The starting design is a nanobody of 121 residues, set against an EthD family reductase from Bacillaceae, possibly a single domain of that protein. Every structure and every effect on binding described here is a computational prediction, with no experimental measurement behind it.

Target sequence: MNMATITFCYKTDVPFNEEYYRDKHLAWCNEVLKPLGMQRYEVKKFYQALDGSKPPYQVTTTLYFESSEALQAVLASEASQEGLKDVVNFYEGFPDMFVGEVVYQ

Starting nanobody: QVQLQESGGGLVQPGGSLRLSCAASGRFLRILLSSWFRQAPGKEREFVAVANLESGSAFYADSVQGRFTVSRDDAKNTVYLQMNSLKPEDTAVYYCAILVRTDDKELPFYWGQGTQVTVSS

Folding the sequences together gives this model.
């Protein structure tokens, strides 16, 4: 059984409030989603593509769930809706989102 | 303010098909995400499908994968759930939910009132 994931991708050159994201959004996310089956999350910041150009995303966050069933339960929850609504407080766009699974480690 | 009109439910025999519609009207800039949930009597509401309307991709619950398909008509601001190969276990009230961007920088969710689907002989 592979872990299920969802990755939120925030585009470069769109205003992004990192302090709010770190101190409010992610703190809330960790508090409410772990009891619902989120195992961990990982946030990456991107500074440059290897050719020195801007990467397409400045930040990505991947949430890891113990199973597809846990991810689907979160997607049905009010917590996920509140999380999406909170985007207006840190990002002036709407993230790209990708559902996936961990197939190799 | 946004209103959702759900339609397309009803009684169908096992193996049959239905297409649910969720039409959005009112004041909003665009639909960013639409989703479908269902709730059978005595059970928790469960996730059915979600469509990212900017990317065009959709993700389905395991129980409906391969049988249900989301589609849309952008000109009508309408999202559809095509339900094929229906089983008695699909009997439920189906809810459409839509996340929109408004002109005041909010991302509100709106919910339909639900549409009964009954799969029975």

Residues are numbered sequentially along each chain, not by an antibody scheme. The nanobody lies sideways on the target, using its framework as well as its CDR loops. Framework residues Phe37, Phe47 and Trp111 rest on a helical stretch that includes target Gln72, Leu75, Ala76 and Gln81, while Arg45 hydrogen-bonds to the backbone of target Ala76. CDR2 reaches target Val99 on a strand, CDR3 covers the helix carrying target Leu84, Lys85 and Val88, and CDR1 and CDR3 meet at Phe94 in a target loop.

Each trial edits the parent sequence, meaning the best design so far, and is judged against it. Edited residues always belong to the binder.

Trial 1 combines Phe28Ser in CDR1 with Thr102Leu, Leu107His and Phe109Trp in CDR3. Phe28 and Thr102 have no steady contacts; Leu107 touches target Val87, Val88 and Phe94, and Phe109 lies on target Gln81, Leu84 and Lys85. Predicted affinity is about unchanged, and the parent sequence stays. His107 keeps only Val88, while Trp109 loses Lys85 but hydrogen-bonds to the Gln81 backbone. Gains and losses may cancel.

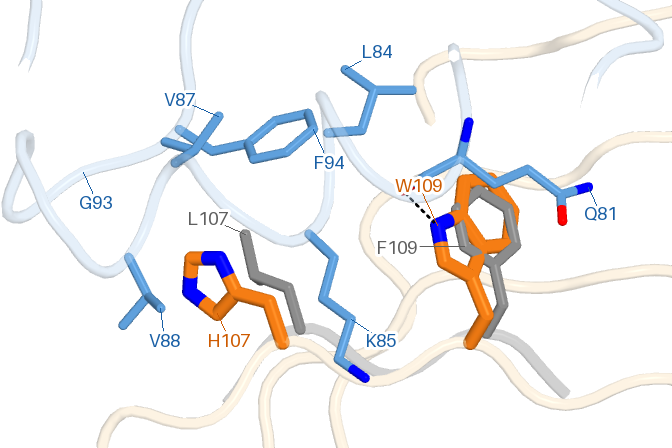
Leu107His and Phe109Trp near target Gln81, Lys85, Val88 and Phe94, with old side chains gray, new ones orange and target residues blue. Dashes in these pictures mark polar contacts in a single prediction; some don't hold up in repeat predictions, and the text doesn't count them.

Trial 2 makes Leu32Ile, at a CDR1 residue resting on target Phe94. The edit is predicted to be harmless, but brings no clear gain and is not kept. Isoleucine touches the same ring, as might be expected of a similarly sized hydrocarbon.

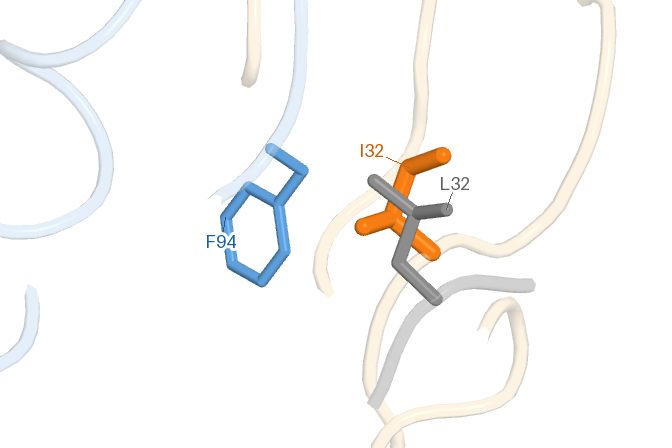
Leu32Ile beside target Phe94.

Trial 3 is Pro108Asp in CDR3, where the proline has no steady partner. Predicted affinity increases, and the variant becomes the parent sequence. Asp108 only grazes target Lys85, but a negative charge near that lysine plausibly helps. Elsewhere, binder Leu33 reaches target Met97 and Leu107 leaves target Val87.

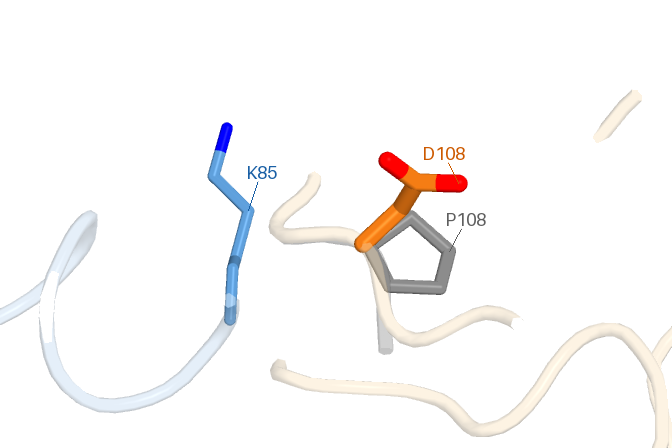
Pro108Asp beside target Lys85.

Trial 4 changes the neighbor with Leu107Thr; the leucine now leans on target Val88 and Phe94. By the model, this variant is more likely to bind, and it is carried forward. Thr107 holds Val88 and adds a hydrogen bond to the backbone of target Lys85. In CDR2, Asn52 settles against target Phe94 and Met97 and bonds to the Pro95 backbone. Threonine's mix of methyl and hydroxyl may suit the helix surface, though the gain could also come through CDR2.

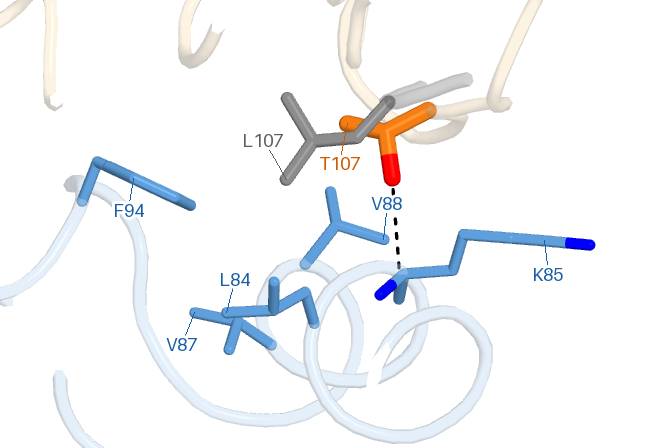
Leu107Thr among target Leu84, Lys85, Val87, Val88 and Phe94.

Trial 5 brings together Phe59Met in CDR2 and Glu106Tyr, Thr107Val and Phe109Glu in CDR3. Phe59 covers target Gln72, Leu75 and Val99, and Glu106 brushes target Val88. Thr107 has its backbone bond, and Phe109 spans target Gln81, Leu84 and Lys85. Predicted affinity decreases sharply, so the set is dropped. Met59 loses Gln72, Tyr106 finds no partner, Val107 lacks the bonding hydroxyl, and Glu109 touches only Lys85. A salt bridge that Asp108 makes with Lys85 in the parent sequence also disappears. Replacing an aromatic ring with a charge beside Leu84 is one plausible cause among several.

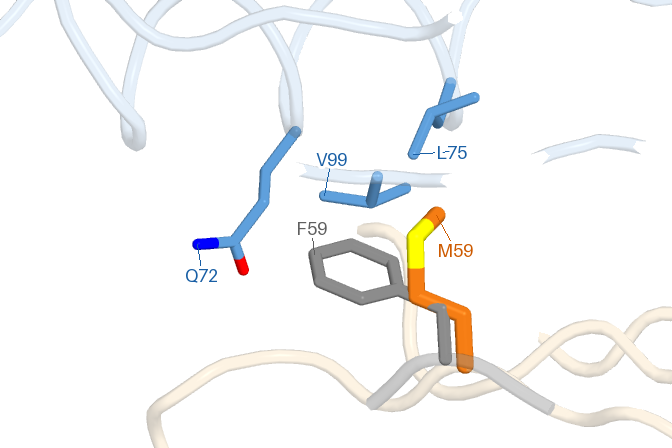
Phe59Met with target Gln72, Leu75 and Val99.

Trial 6 tests Leu32Gly, Leu33Arg, Ser55Asn and Leu99Ile. All three leucines touch target Phe94, with Leu99 of CDR3 also reaching target Leu84 and Lys85, while Ser55 of CDR2 skims target Asp96. The combination is predicted to impair binding severely and is discarded. The model cannot place the variant reliably, so there are no new contacts to read. Disturbing the hydrophobic cover of Phe94 from several sides may be responsible.

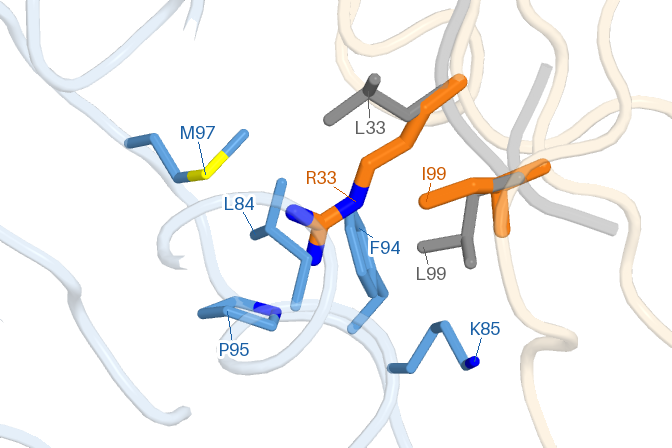
Leu33Arg and Leu99Ile near target Leu84, Phe94 and Met97, with the variant laid onto the earlier design's pose.

Trial 7 applies Phe28Gly, Leu33Ala, Phe59Pro and Phe109Trp. Phe28 is free of the target and Leu33 touches target Phe94. Phe59 still lies on target Gln72, Leu75 and Val99, and Phe109 on target Gln81, Leu84 and Lys85. Predicted affinity increases greatly, making this the new parent sequence. Gly28 remains free, Ala33 keeps Phe94, and Pro59 sits on target Met97 and Val99. Trp109 retains the old contacts and hydrogen-bonds to the Gln81 backbone. Binder Ser35 and Phe37 now engage Gln81 too, and Val50 meets Met97. Smaller side chains at 33 and 59 may let the surfaces fit more closely, but this trial cannot divide the credit.

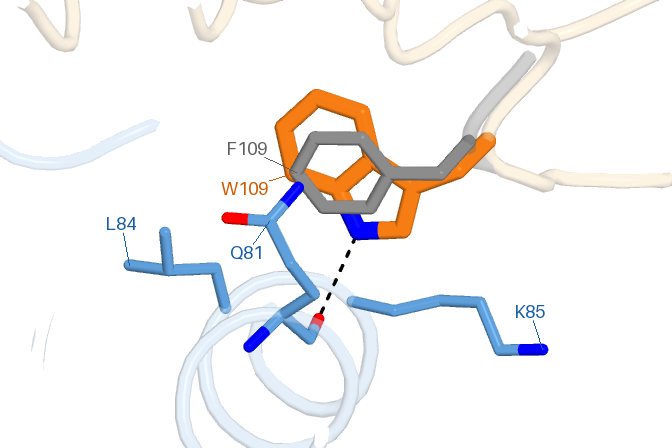
Phe109Trp against target Gln81, Leu84 and Lys85.

Trial 8 comprises Ala33Pro, Glu54Gly, Pro59Ala and Ala97Leu. Ala33 touches target Phe94 and Pro59 target Met97 and Val99. Glu54 in CDR2 lightly meets target Gly93 and Phe94, as Ala97 at the base of CDR3 does target Gln81. The model finds this variant much less likely to bind, and it is set aside. The pose shifts: Pro33 adds Met97, Ala59 loses it, and Gly54 skims target Asp96. Leu97 presses on Gln81, possibly crowding out Ser35 and Phe37, which both let go of it.

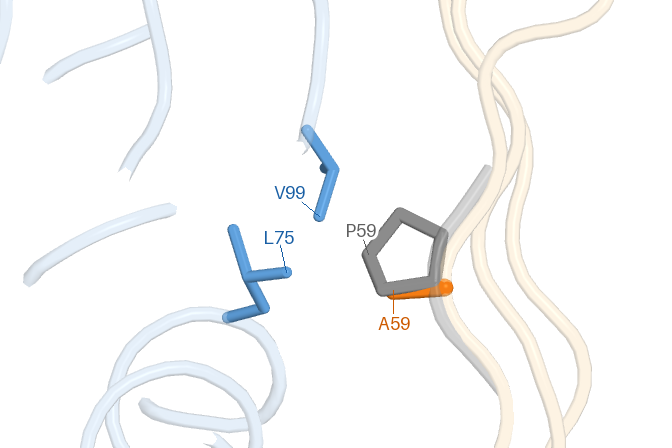
Pro59Ala near target Leu75 and Val99, with the old binder laid onto the new pose.

Trial 9 joins Arg30Thr and Leu32Pro in CDR1 to Asn52Tyr and Ser57Asp in CDR2. Arg30 grazes target Glu92 and Gly93, and Leu32 grazes target Val88 and Phe94. Asn52 hydrogen-bonds to target Asp96 and the backbone of Phe94 and Pro95; Ser57 rests on Asp96 and bonds to the target Met97 backbone. Together the edits are predicted to be very harmful, and none is kept. Thr30 loses contact and Pro32 lies on Phe94. Tyr52 reaches target Leu84 but forfeits the asparagine's bonds, while Asp57 scarcely meets Met97. The lost bonds, and an acid placed near Asp96, probably outweigh the added packing.

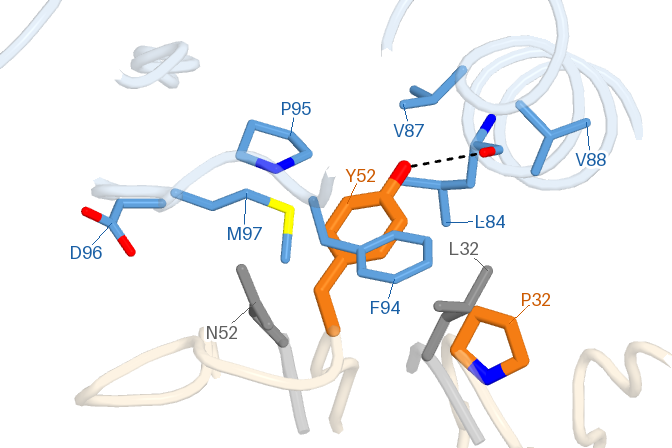
Asn52Tyr and Leu32Pro near target Leu84, Val88 and Phe94 through Met97.

Trial 10 makes Pro59Phe alone, restoring the original residue where proline touches target Met97 and Val99. Predicted affinity falls steeply, so proline stays. Phe59 regains target Gln72 and Leu75 but leaves Met97. The framework loses hydrogen bonds from Arg45 to target Ala76 and from Asp62 to Gln72, suggesting that the ring props it away. In this background, Pro59 has a predicted advantage of its own.

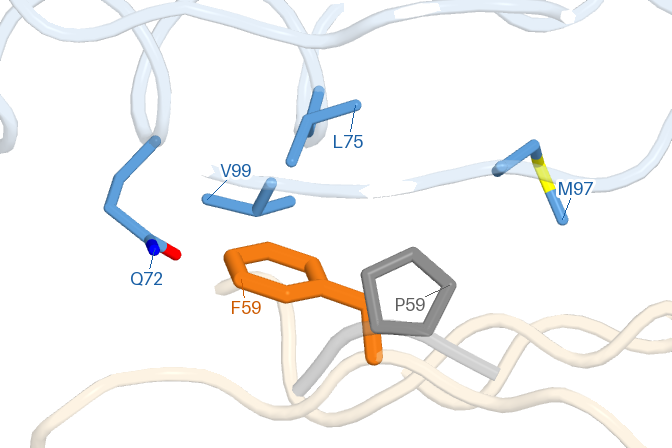
Pro59Phe with target Gln72, Leu75, Met97 and Val99.

Trial 11 uses Arg30Lys, Asn52Val, Glu54Trp and Pro59Tyr. Arg30 and Glu54 lightly touch the target loop around Gly93, Asn52 bonds along target Phe94 to Asp96, and Pro59 covers target Met97 and Val99. The variant is far less likely to bind, by the model, and is passed over. Lys30 has no steady contact. Val52 and Trp54 lie on Phe94, and Tyr59 bonds to target Gln72, yet the hydrogen bonds from Asn52 are gone and Ser35 releases target Gln81. Extra hydrophobic contact seems a poor substitute.

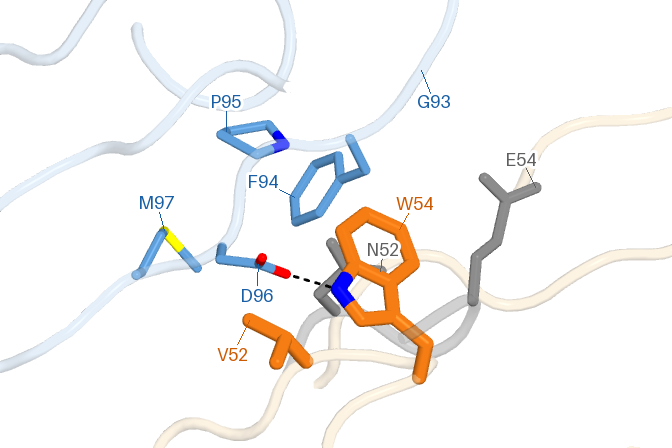
Asn52Val and Glu54Trp along target Gly93 through Met97.

Trial 12 introduces Leu32Phe, Val50Phe, Asn52Gly and Leu99Asp. Leu32 brushes target Val88 and Phe94, Val50 in CDR2 touches target Met97, Asn52 bonds to the target loop, and Leu99 lies on target Lys85 and Phe94. Predicted binding is badly impaired, and the parent sequence stands. No dependable pose emerges. Crowding at Met97, lost hydrogen bonds and a charge against Phe94 are all candidate explanations.

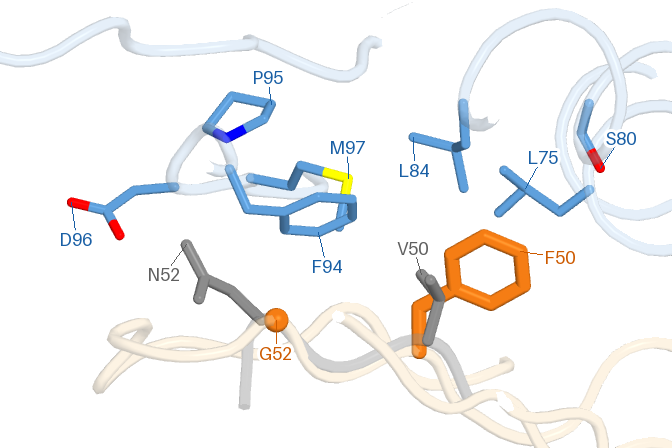
Asn52Gly and Val50Phe near target Leu75, Leu84, Phe94 and Met97.

Trial 13 is Ser57Pro, replacing the serine that touches target Asp96 and bonds to the target Met97 backbone. Predicted affinity decreases, and serine is retained. Pro57 contacts Asp96 and target Phe98 but loses the bond. Proline has neither a hydroxyl nor a backbone NH, which likely makes it a poor partner for this strand.

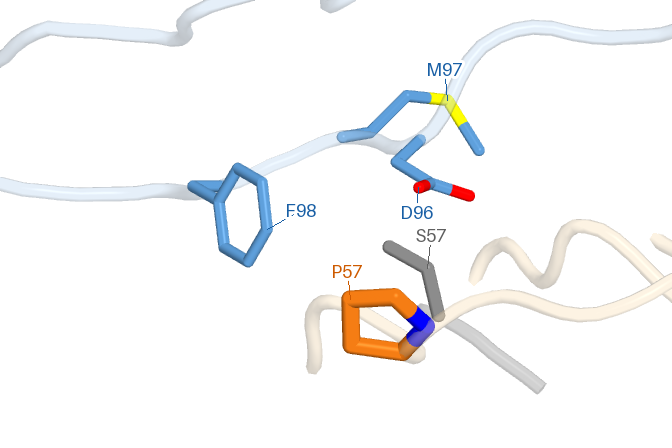
Ser57Pro beside target Asp96, Met97 and Phe98.

Trial 14 makes Asn52Asp, at the amide that bonds to target Phe94, Pro95 and Asp96. The edit is predicted to be strongly harmful and is not adopted. Asp52 still touches Phe94 but makes none of those bonds. The shape is nearly identical, so chemistry is the likely cause: aspartate cannot donate hydrogen bonds to backbone carbonyls, and its charge would repel Asp96.

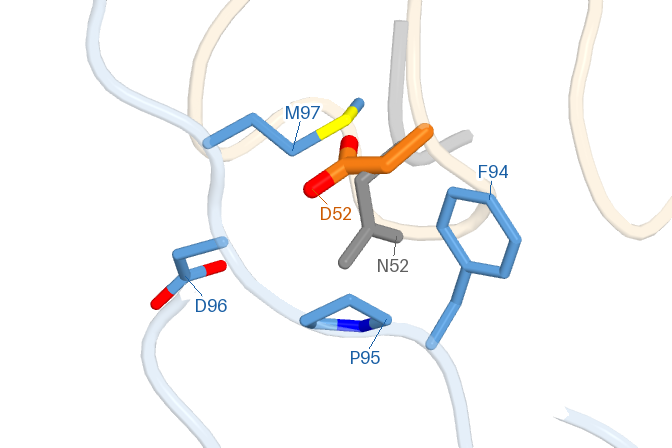
Asn52Asp beside target Phe94, Pro95, Asp96 and Met97.

Trial 15, Asp108Glu, lengthens the acid that forms a salt bridge with target Lys85. Predicted affinity holds roughly level, and aspartate remains. Glu108 keeps the bridge and also lies against the lysine, suggesting that charge matters more here than length.

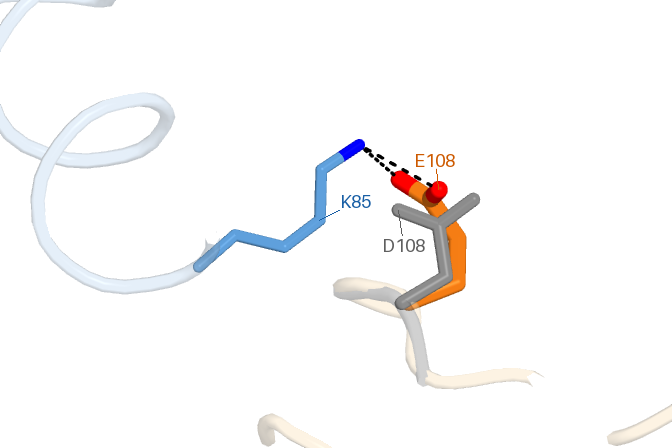
Asp108Glu with target Lys85.

Trial 16 groups Leu32Val, Ser57Gly, Arg101Lys and Asp108Ser. Leu32 skims target Val88 and Phe94, Ser57 holds target Asp96 and Met97, Arg101 in CDR3 has no steady partner, and Asp108 pairs with target Lys85. Predicted affinity drops a long way, and the edits are left behind. Val32 just reaches Phe94 and Lys101 just reaches target Glu92, while Gly57 and Ser108 lose their contacts. Giving up both polar anchors probably explains much of the decline.

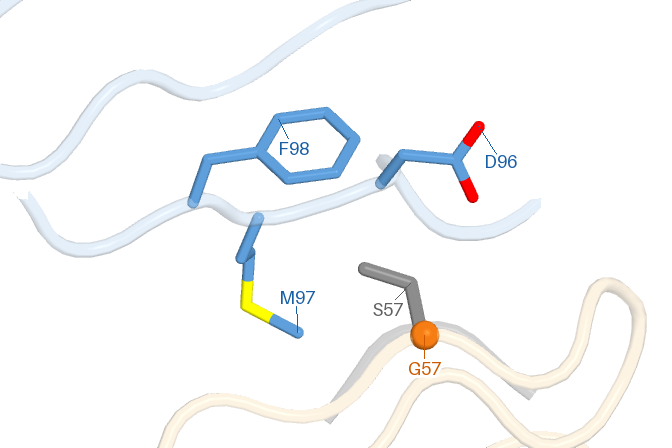
Ser57Gly near target Asp96, Met97 and Phe98.

Trial 17 takes Asn52Val by itself, again at the residue bonded to target Phe94, Pro95 and Asp96. By the model, binding becomes much less likely, so asparagine stays. Val52 touches target Leu84, Phe94 and Met97 but makes no hydrogen bonds. Since both an acid and a hydrocarbon fare badly as single edits, the site appears to need the neutral amide's bonding pattern.

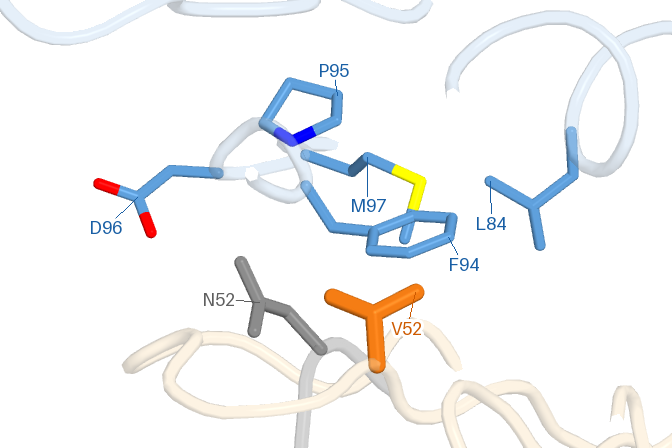
Asn52Val among target Leu84 and Phe94 through Met97.

Trial 18 is Ser35Thr, at the CDR1 serine that hydrogen-bonds to target Gln81. This is predicted to impair binding and is not kept. Thr35 makes only glancing contact with Gln81, and binder Leu99 loses target Lys85. The hydroxyl survives, but the added methyl may keep it from the bonding position.

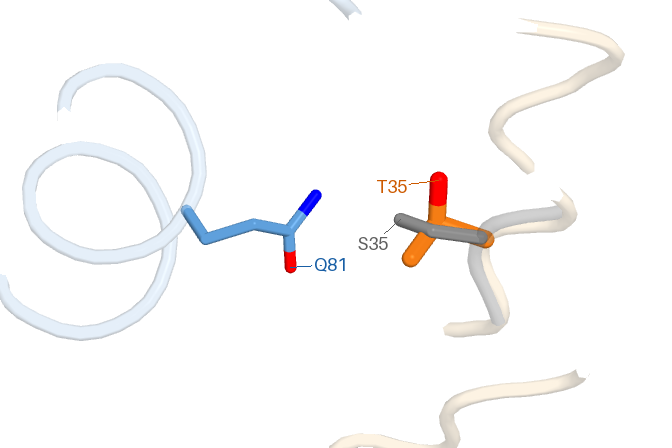
Ser35Thr beside target Gln81.

The best design overall comes from trial 7 and carries Phe28Gly, Leu33Ala, Phe59Pro, Leu107Thr, Pro108Asp and Phe109Trp. It is predicted to bind far better than the starting design, with a confidently modelled interface.

Final nanobody: QVQLQESGGGLVQPGGSLRLSCAASGRGLRILASSWFRQAPGKEREFVAVANLESGSAPYADSVQGRFTVSRDDAKNTVYLQMNSLKPEDTAVYYCAILVRTDDKETDWYWGQGTQVTVSS

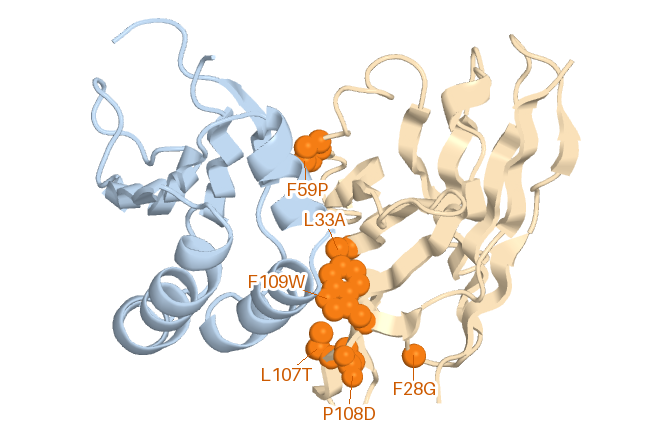
The whole final complex, with the target pale blue, the binder pale orange and side chains that differ from the start as orange spheres.

Along the target's loop and strand from Phe94 to Val99, the predictions favor compact side chains with well-placed hydrogen bonds. Binder Asn52 and Ser57 bond to the exposed backbone, and Asn52 and Ser55 to target Asp96. Beside them, Ala33 and Leu99 give target Phe94 a hydrophobic cover, while Val50 and Pro59 fit against target Met97.

On the helices, the predictions favor a small hydroxyl at binder position 35 for target Gln81, threonine at 107 beside target Val88, and either acid at 108 for target Lys85. An aromatic residue at 109 spans target Gln81, Leu84 and Lys85, although tryptophan's advantage over phenylalanine is never isolated. Framework Phe37, Arg45, Phe47 and Asp62 hold the stretch from target Ser68 to Ala76, but are untested by edits.

The models argue against an acid or hydrocarbon in place of Asn52, proline at 57, a large ring at 59 and branching at 35. Charges against target Leu84 or Phe94 also look unfavorable, though that evidence comes only from combined edits. On this target, added bulk is not predicted to repay the loss of a well-placed hydrogen bond.